A minibinder against an ATP-grasp domain-containing protein

The binder covers a mixed surface on an ATP-grasp domain-containing protein from leotiomyceta. Strands supply a largely aliphatic floor, bordered by short helical stretches and by loops that carry charged side chains, prolines and a phenylalanine.

Target sequence: MPSYKSTKLFGGAIVADLPTNYIDVSTLRSVPDHQEVFIDKDGFSSIVIEINERIGGPGSSPEIDGLALTEHLMDVVGEDRKDCVQVWSSTETNFSRIDAKYPAYTLIATDTPTDNNDGKAPDFTALVMSLVRLEEKSTDILITINVPHIKGEYDEDEIDLELGKQGSQIGEAIEFASTIWQTFEIKDFGLFN

Starting binder, with 63 residues and three helices: MNEEEVREVIEEKVEEYKDILESYGGRLKELIQDKIRVLVYEKLEEMGYDIEETKEMVQEYFQ

In silico complex, binder last:
């Protein structure tokens, strides 16, 4: 059972509960000021929280916000990987500590390598990506949990994404995401000026 | 700080995980490099080095 700790992000302007077995990458290298990066001490998963410019025009709808979320996904994985990326679900998401006027969405996607170097490439990487949109600040907050699936380190029989069988590693990432949705709080909106 | 010893640890961990590392580009590759940094620092701490002592050298290797 994972345990969580209240974590200060962006100098304390944002807080969220993150798993205690994740390590803050800023202690290991320089991290760009718009990012917070956390790496699983016990595996290859990561959590990235970033403050980006808002994508797209004014207004909010599932169509407008869905296109923005897809564009953020492609920026993260690389535009040249369009044929390697599959979105499996996309849903509206309730962030318990953020005003409901700010739309939020979460997608689950996979990025599957096309070039299998001697059969040693990861089978795929799952992404659980949440977007919170602050239109009056022209800001998109992006929260991504990356879950590489490395052969021999997961149960292949429990995964069939076309049939909705996601396996334990993606299930854990969704639990981490759910904890973030419940605890993510903007303490200082001056961060977005 | 014994720079040769530190370099040997970095090279060992990079070689151990190079197939995974080479499977990614862009931001995902950087995240795998971060995992390798964690493994390097864990090994160096076992050998008596602290992260402040070795951080600059490790960071330069991954540029």
């Amino acid at each position: 059972m994972p345990s969580y700790k209240s974590t200060k992000l962006f100098g304390g302007a944002i807080v969220a509960d993150l798993p205690t077995n994740y390590i803050d990458v800023s202690t290991l290298r320089s991290v760009p000021d718009h990012q917070e990066v956390f790496i699983d001490k016990d595996g290859f998963s990561s959590i990235v929280i970033e403050i980006n410019e808002r994508i797209g025009g004014p207004g909010s709808s599932p169509e407008i916000d869905g296109l923005a979320l897809t564009e953020h996904l492609m920026d993260v994985v690389g535009e040249d990987r369009k044929d390697c990326v599959q979105v499996w679900s996309s849903t509206e998401t309730n962030f318990s500590r953020i005003d409901a006027k700010y739309p939020a969405y979460t997608l689950i996607a996979t990025d599957t390598p096309t070039d299998n170097n001697d059969g040693k490439a990861p089978d795929f990487t799952a992404l659980v990506m949440s977007l919170v949109r602050l239109e009056e600040k022209s800001t998109d907050i992006l929260i991504t949990i990356n879950v590489p699936h490395i052969k021999g380190e997961y149960d292949e029989d429990e995964i069939d994404l076309e049939l909705g069988k996601q396996g334990s590693q993606i299930g854990e990432a969704i639990e981490f995401a759910s904890t973030i949705w419940q605890t993510f709080e903007i303490k200082d909106f001056g961060l977005f000026n | 700080m014994n720079e040769e010893e530190v370099r040997e640890v970095i090279e060992e961990k990079v070689e151990e995980y190079k197939d995974i590392l080479e499977s990614y580009g862009g931001r995902l590759k950087e995240l795998i490099q971060d995992k390798i940094r964690v493994l390097v620092y864990e090994k160096l701490e076992e050998m008596g080095y602290d992260i402040e002592e070795t951080k600059e050298m490790v960071q330069e290797y991954f540029q």

All structures are modelled, and effects on binding are predicted from them rather than measured. Each mutant is compared with the parent sequence, the best design so far, and its mutations are carried forward only if it ranks better.

(1) The double mutant E30W, K55I ranks worse than the starting sequence. In helix 2, binder E30 lies against target R29 and forms a salt bridge with it, whereas tryptophan finds no lasting partner. In helix 3, K55 rests on target L28, while the shorter isoleucine only grazes target T27 and L28. Either loss could be responsible.

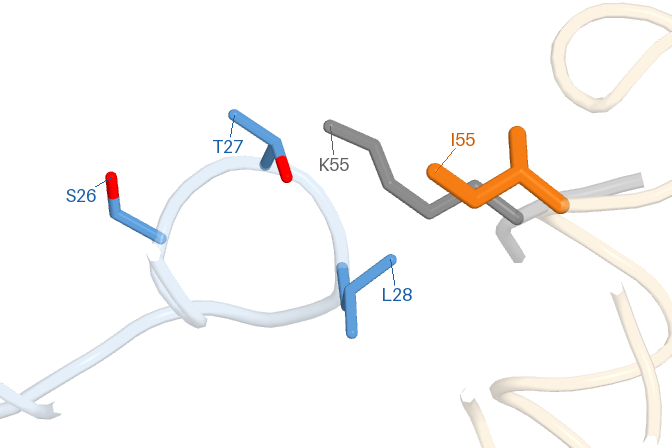
K55I beside target S26, T27 and L28, with the old side chain gray, the new one orange and the target's residues blue. Each close-up shows one of several predicted models, with close polar atoms joined by dashes; the description keeps to bonds found in a majority of the models.

(2) With Y41L, predicted affinity falls. The helix 2 tyrosine leans on target L28, which leucine hardly reaches, and binder S23 also loses contact with target A121. The reach and broad face of the ring probably matter here.

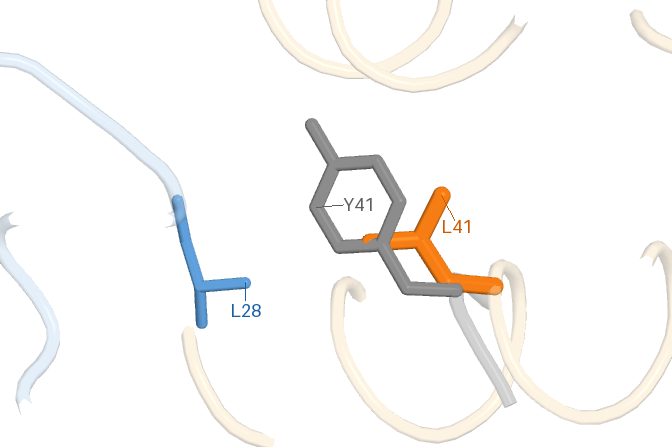
Y41L next to target L28.

(3) Y24S with E42N underperforms in silico. From a binder loop, Y24 touches target P122 and hydrogen bonds to target T125, and serine keeps neither interaction. E42, in helix 2, has only a glancing contact with target K41 to lose. Removal of the ring is the likelier cause, although the two mutations are not separated.

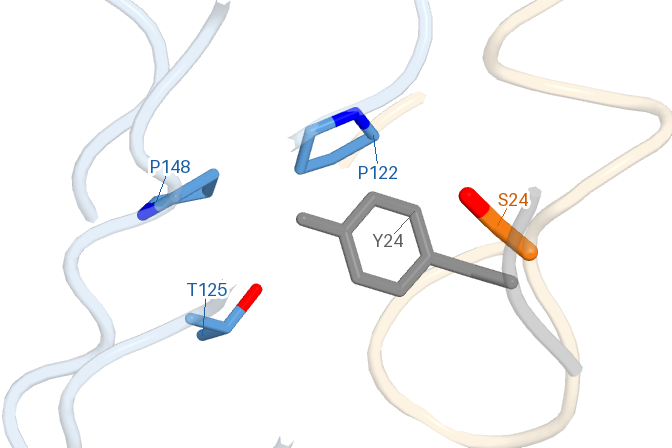
Y24S with target P122, T125 and P148.

(4) V38I leaves the ranking about the same, so valine stays. The added carbon extends this helix 2 residue's contacts from target I23 to target L28 and I39 as well, while binder Q59 parts from target R29. Broader hydrophobic contact brings no clear net gain.

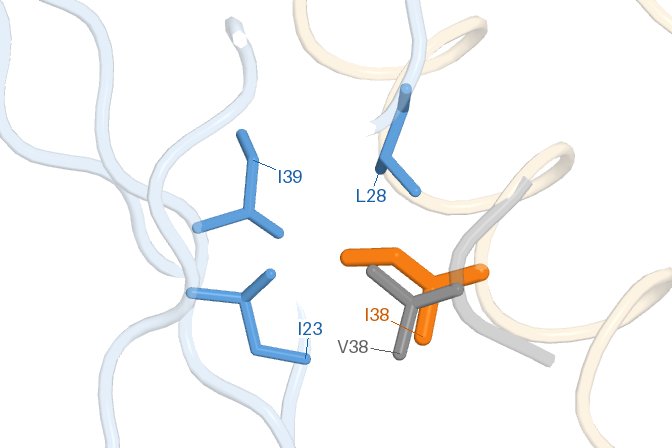
V38I among target I23, L28 and I39.

(5) S23V with R37M ranks level with the parent sequence. Valine in helix 1 keeps the contact with target A121 and adds target P113. In helix 2, methionine stays on target L28 but gives up target R29, removing both a contact and a close approach of two positive charges. Gains and losses may cancel, or all may be small.

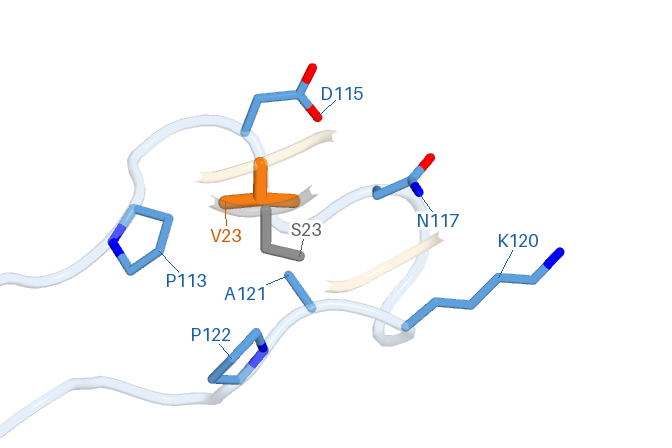
S23V near target P113, K120, A121 and P122.

(6) Predicted affinity holds steady with Y17L. Like tyrosine, leucine at this helix 1 position sits against target F44, suggesting that an aliphatic side chain can stand in for the ring.

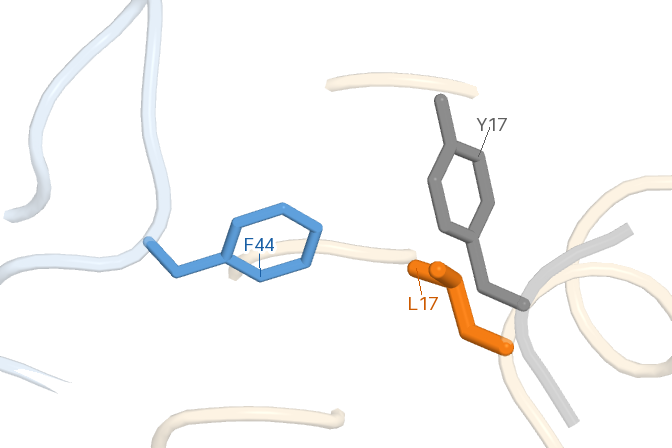
Y17L beside target F44.

(7) The K35N mutant ranks worse. From helix 2, lysine hydrogen bonds to the backbone of target D40, K41 and G43, and lies along target I39, G43 and F44. Asparagine loses the bond to K41 and the packing against G43. A long side chain ending in an ammonium group seems better suited to gathering this loop's carbonyl oxygens than a short, neutral amide.

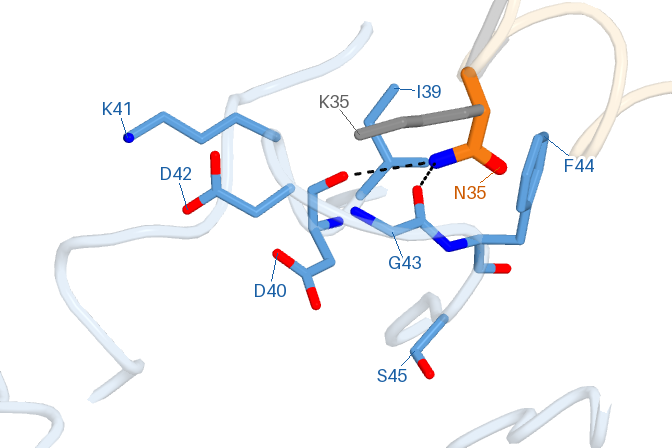
K35N at the target segment from I39 to S45.

(8) Combining R27V and D34Q makes predicted affinity fall sharply. In the parent sequence, both helix 2 residues form salt bridges, R27 with target E50 and D34 with target R29. Both charges are removed, but the mutant cannot be placed reliably on the target, so there are no new contacts to interpret.

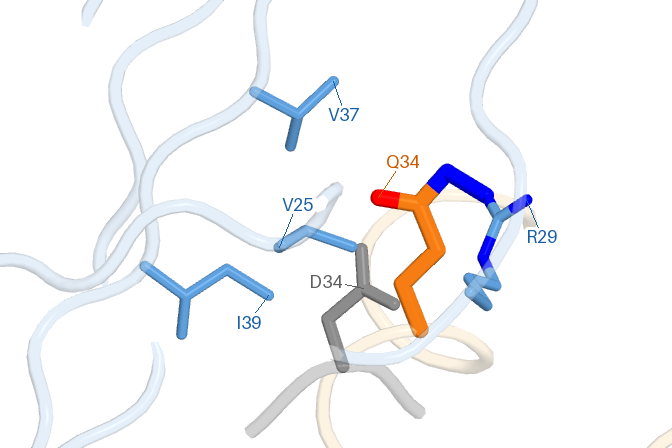
D34Q with target V25, R29, V37 and I39.

(9) Q59S makes little difference to the ranking. Glutamine in helix 3 lies against target R29, whereas serine merely brushes target L28. The glutamine's contact appears dispensable.

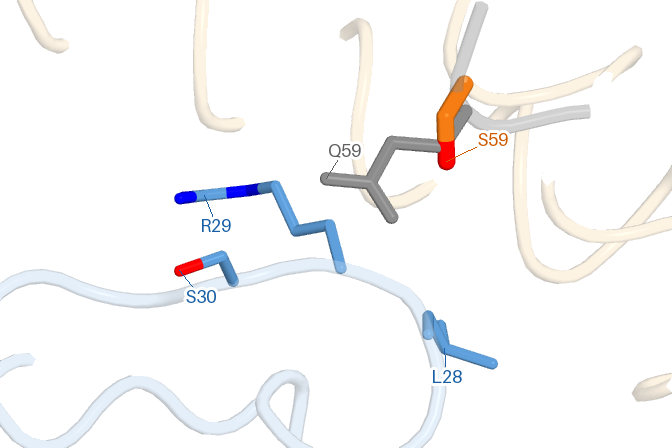
Q59S near target L28, R29 and S30.

(10) R27Y together with D34F ranks far worse. Again, no trustworthy bound arrangement emerges. Aromatic bulk apparently cannot replace the pair of salt bridges to target E50 and R29, though the share due to each mutation is unknown.

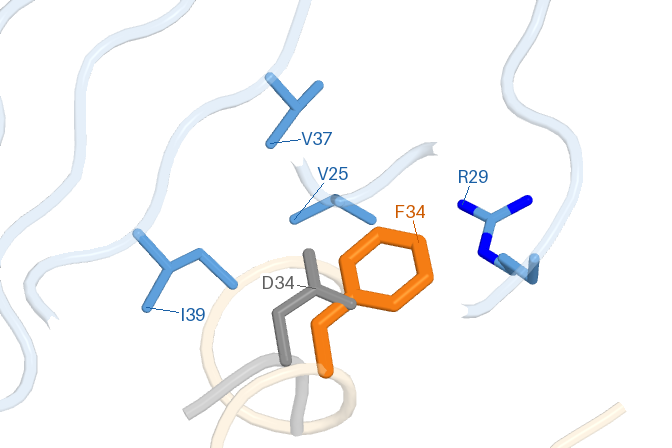
D34F with target V25, R29, V37 and I39.

(11) On its own, D34V underperforms in silico by a wide margin. Valine retains aspartate's contacts with target V25 and I39 but loses both the packing and the salt bridge with target R29. Among other shifts, binder E30 no longer lies against that arginine, and binder L31 leaves target S46. Since its hydrophobic contacts survive, position 34 probably owes its value to the carboxylate.

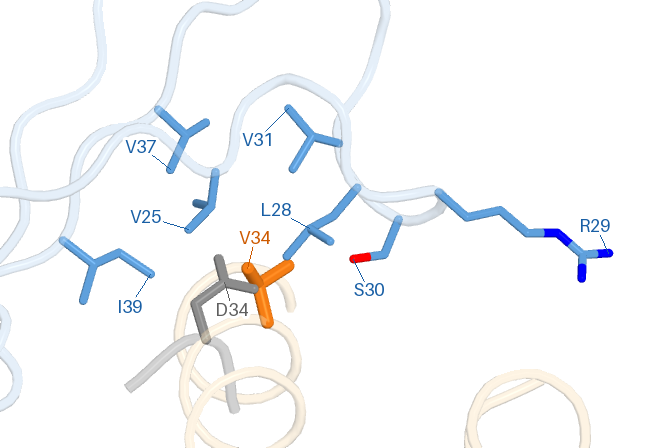
D34V amid target V25, L28, R29, V37 and I39.

(12) Y17S lowers predicted affinity. Serine makes no stable contact where tyrosine meets target F44. Given that leucine is tolerated, the position seems to need a hydrophobic side chain large enough to reach that ring.

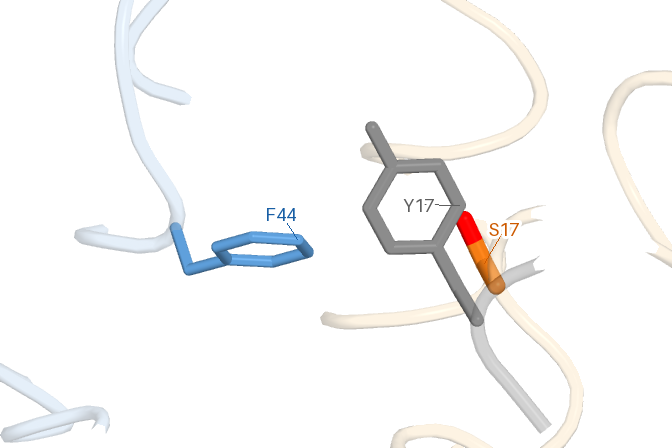
Y17S beside target F44.

(13) The mutant carrying D34T and E42H ranks far worse. Threonine still touches target V25, R29 and I39, but offers the arginine a hydrogen bond in place of a salt bridge. Binder E30 loses its own bridge to that arginine, and H42 has no persistent partner. Although histidine may contribute, the result agrees with D34V in suggesting that a neutral residue cannot replace the aspartate.

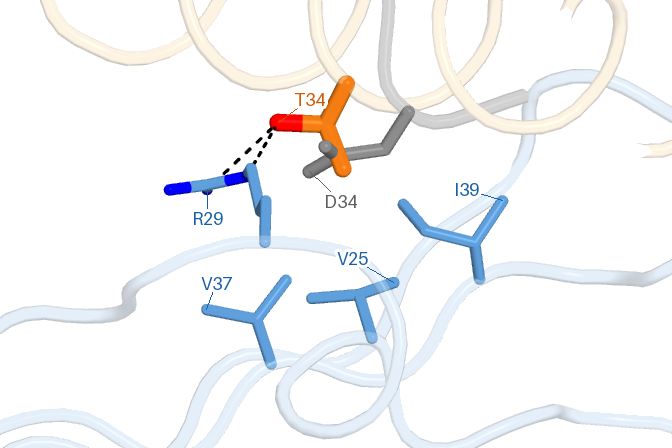
D34T with target V25, R29, V37 and I39.

(14) L28F, in binder helix 2, ranks about the same. Leucine touches target N146, while phenylalanine settles on no target residue. The contacts do not explain why this loss costs so little.

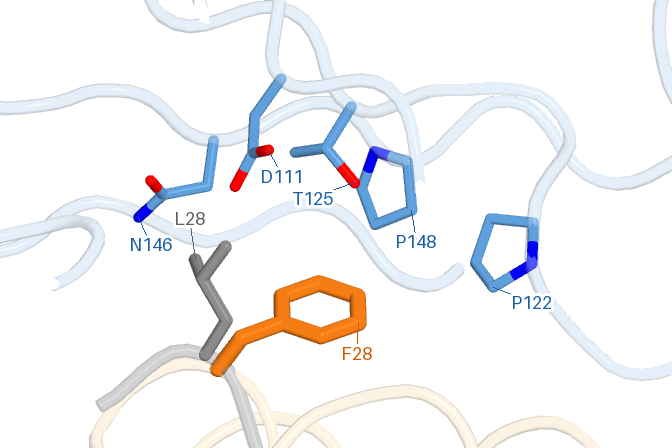
Binder L28F near target D111, P122, T125, N146 and P148.

(15) V38F with Q59N outperforms the parent sequence in silico, and both mutations are carried forward. Phenylalanine keeps the contact with target I23 and extends to target K41, whose methylene groups offer a suitable surface for a ring. Asparagine remains against target R29 and adds a hydrogen bond to the backbone of target L28, as does binder Y41. These gains appear to outweigh the loss of binder E30's salt bridge and of binder K35's contact with target I39. Neither mutation can be credited alone.

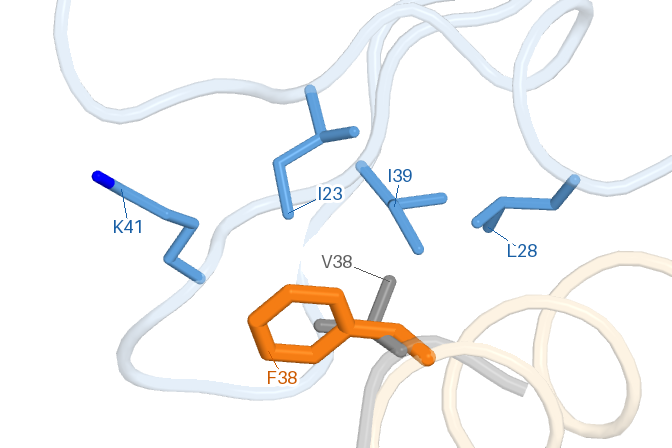
V38F among target I23, L28, I39 and K41.

(16) When Y24H is added to this new parent sequence, predicted affinity rises, and the mutation is kept. Histidine preserves tyrosine's contact with target P122 and its hydrogen bond to target T125. The gains lie nearby: binder S23 meets target P113 and forms a backbone hydrogen bond with target R81, while binder R27 adds a salt bridge to target D75. The smaller ring may let neighbouring residues settle closer to the target while holding the contacts that serine loses.

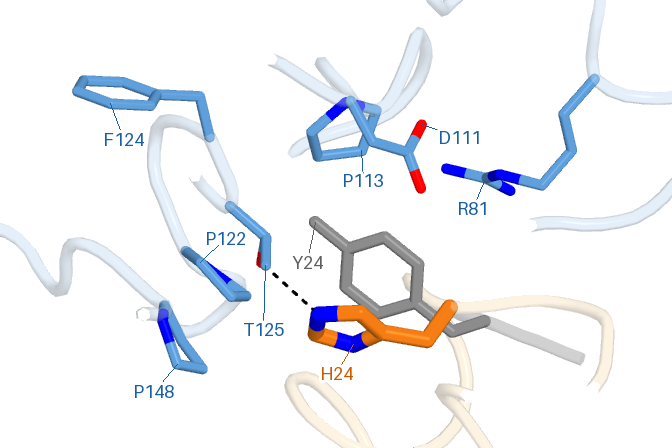
Y24H with target R81, P113, P122 and T125.

The best design carries Y24H, V38F and Q59N. It ranks far better than the start, and its interface is predicted with confidence.

Final sequence: MNEEEVREVIEEKVEEYKDILESHGGRLKELIQDKIRFLVYEKLEEMGYDIEETKEMVNEYFQ

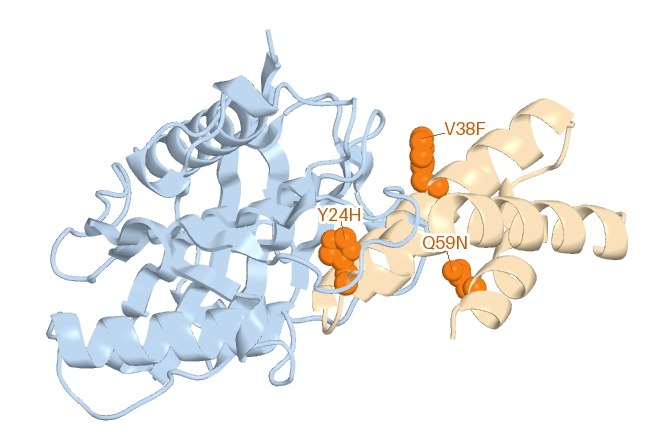
The final complex, with the target pale blue, the binder pale orange and the side chains changed by Y24H, V38F and Q59N as orange spheres.

The predictions favor a binder whose helix 2 carries most of the interface and matches the target's charges. The clearest preference is for aspartate at 34, facing target R29. Lysine at 35 suits the backbone of target D40, K41 and G43. Arginine at 27 pairs with target E50 and D75, although it is never mutated alone. Between these charges, binder L28 and L31 cover hydrophobic surface.

Around that core, the predictions favor a sizeable hydrophobic residue at 17 for target F44, tyrosine at 41 for target L28, and a compact hydrogen-bonding ring at 24 for target P122 and T125. Phenylalanine at 38 and asparagine at 59 are favored as a pair. The changes to avoid are neutralizing position 34, alone or with 27, and shortening the side chains at 17, 24, 35 or 41 until they fall short of their partners.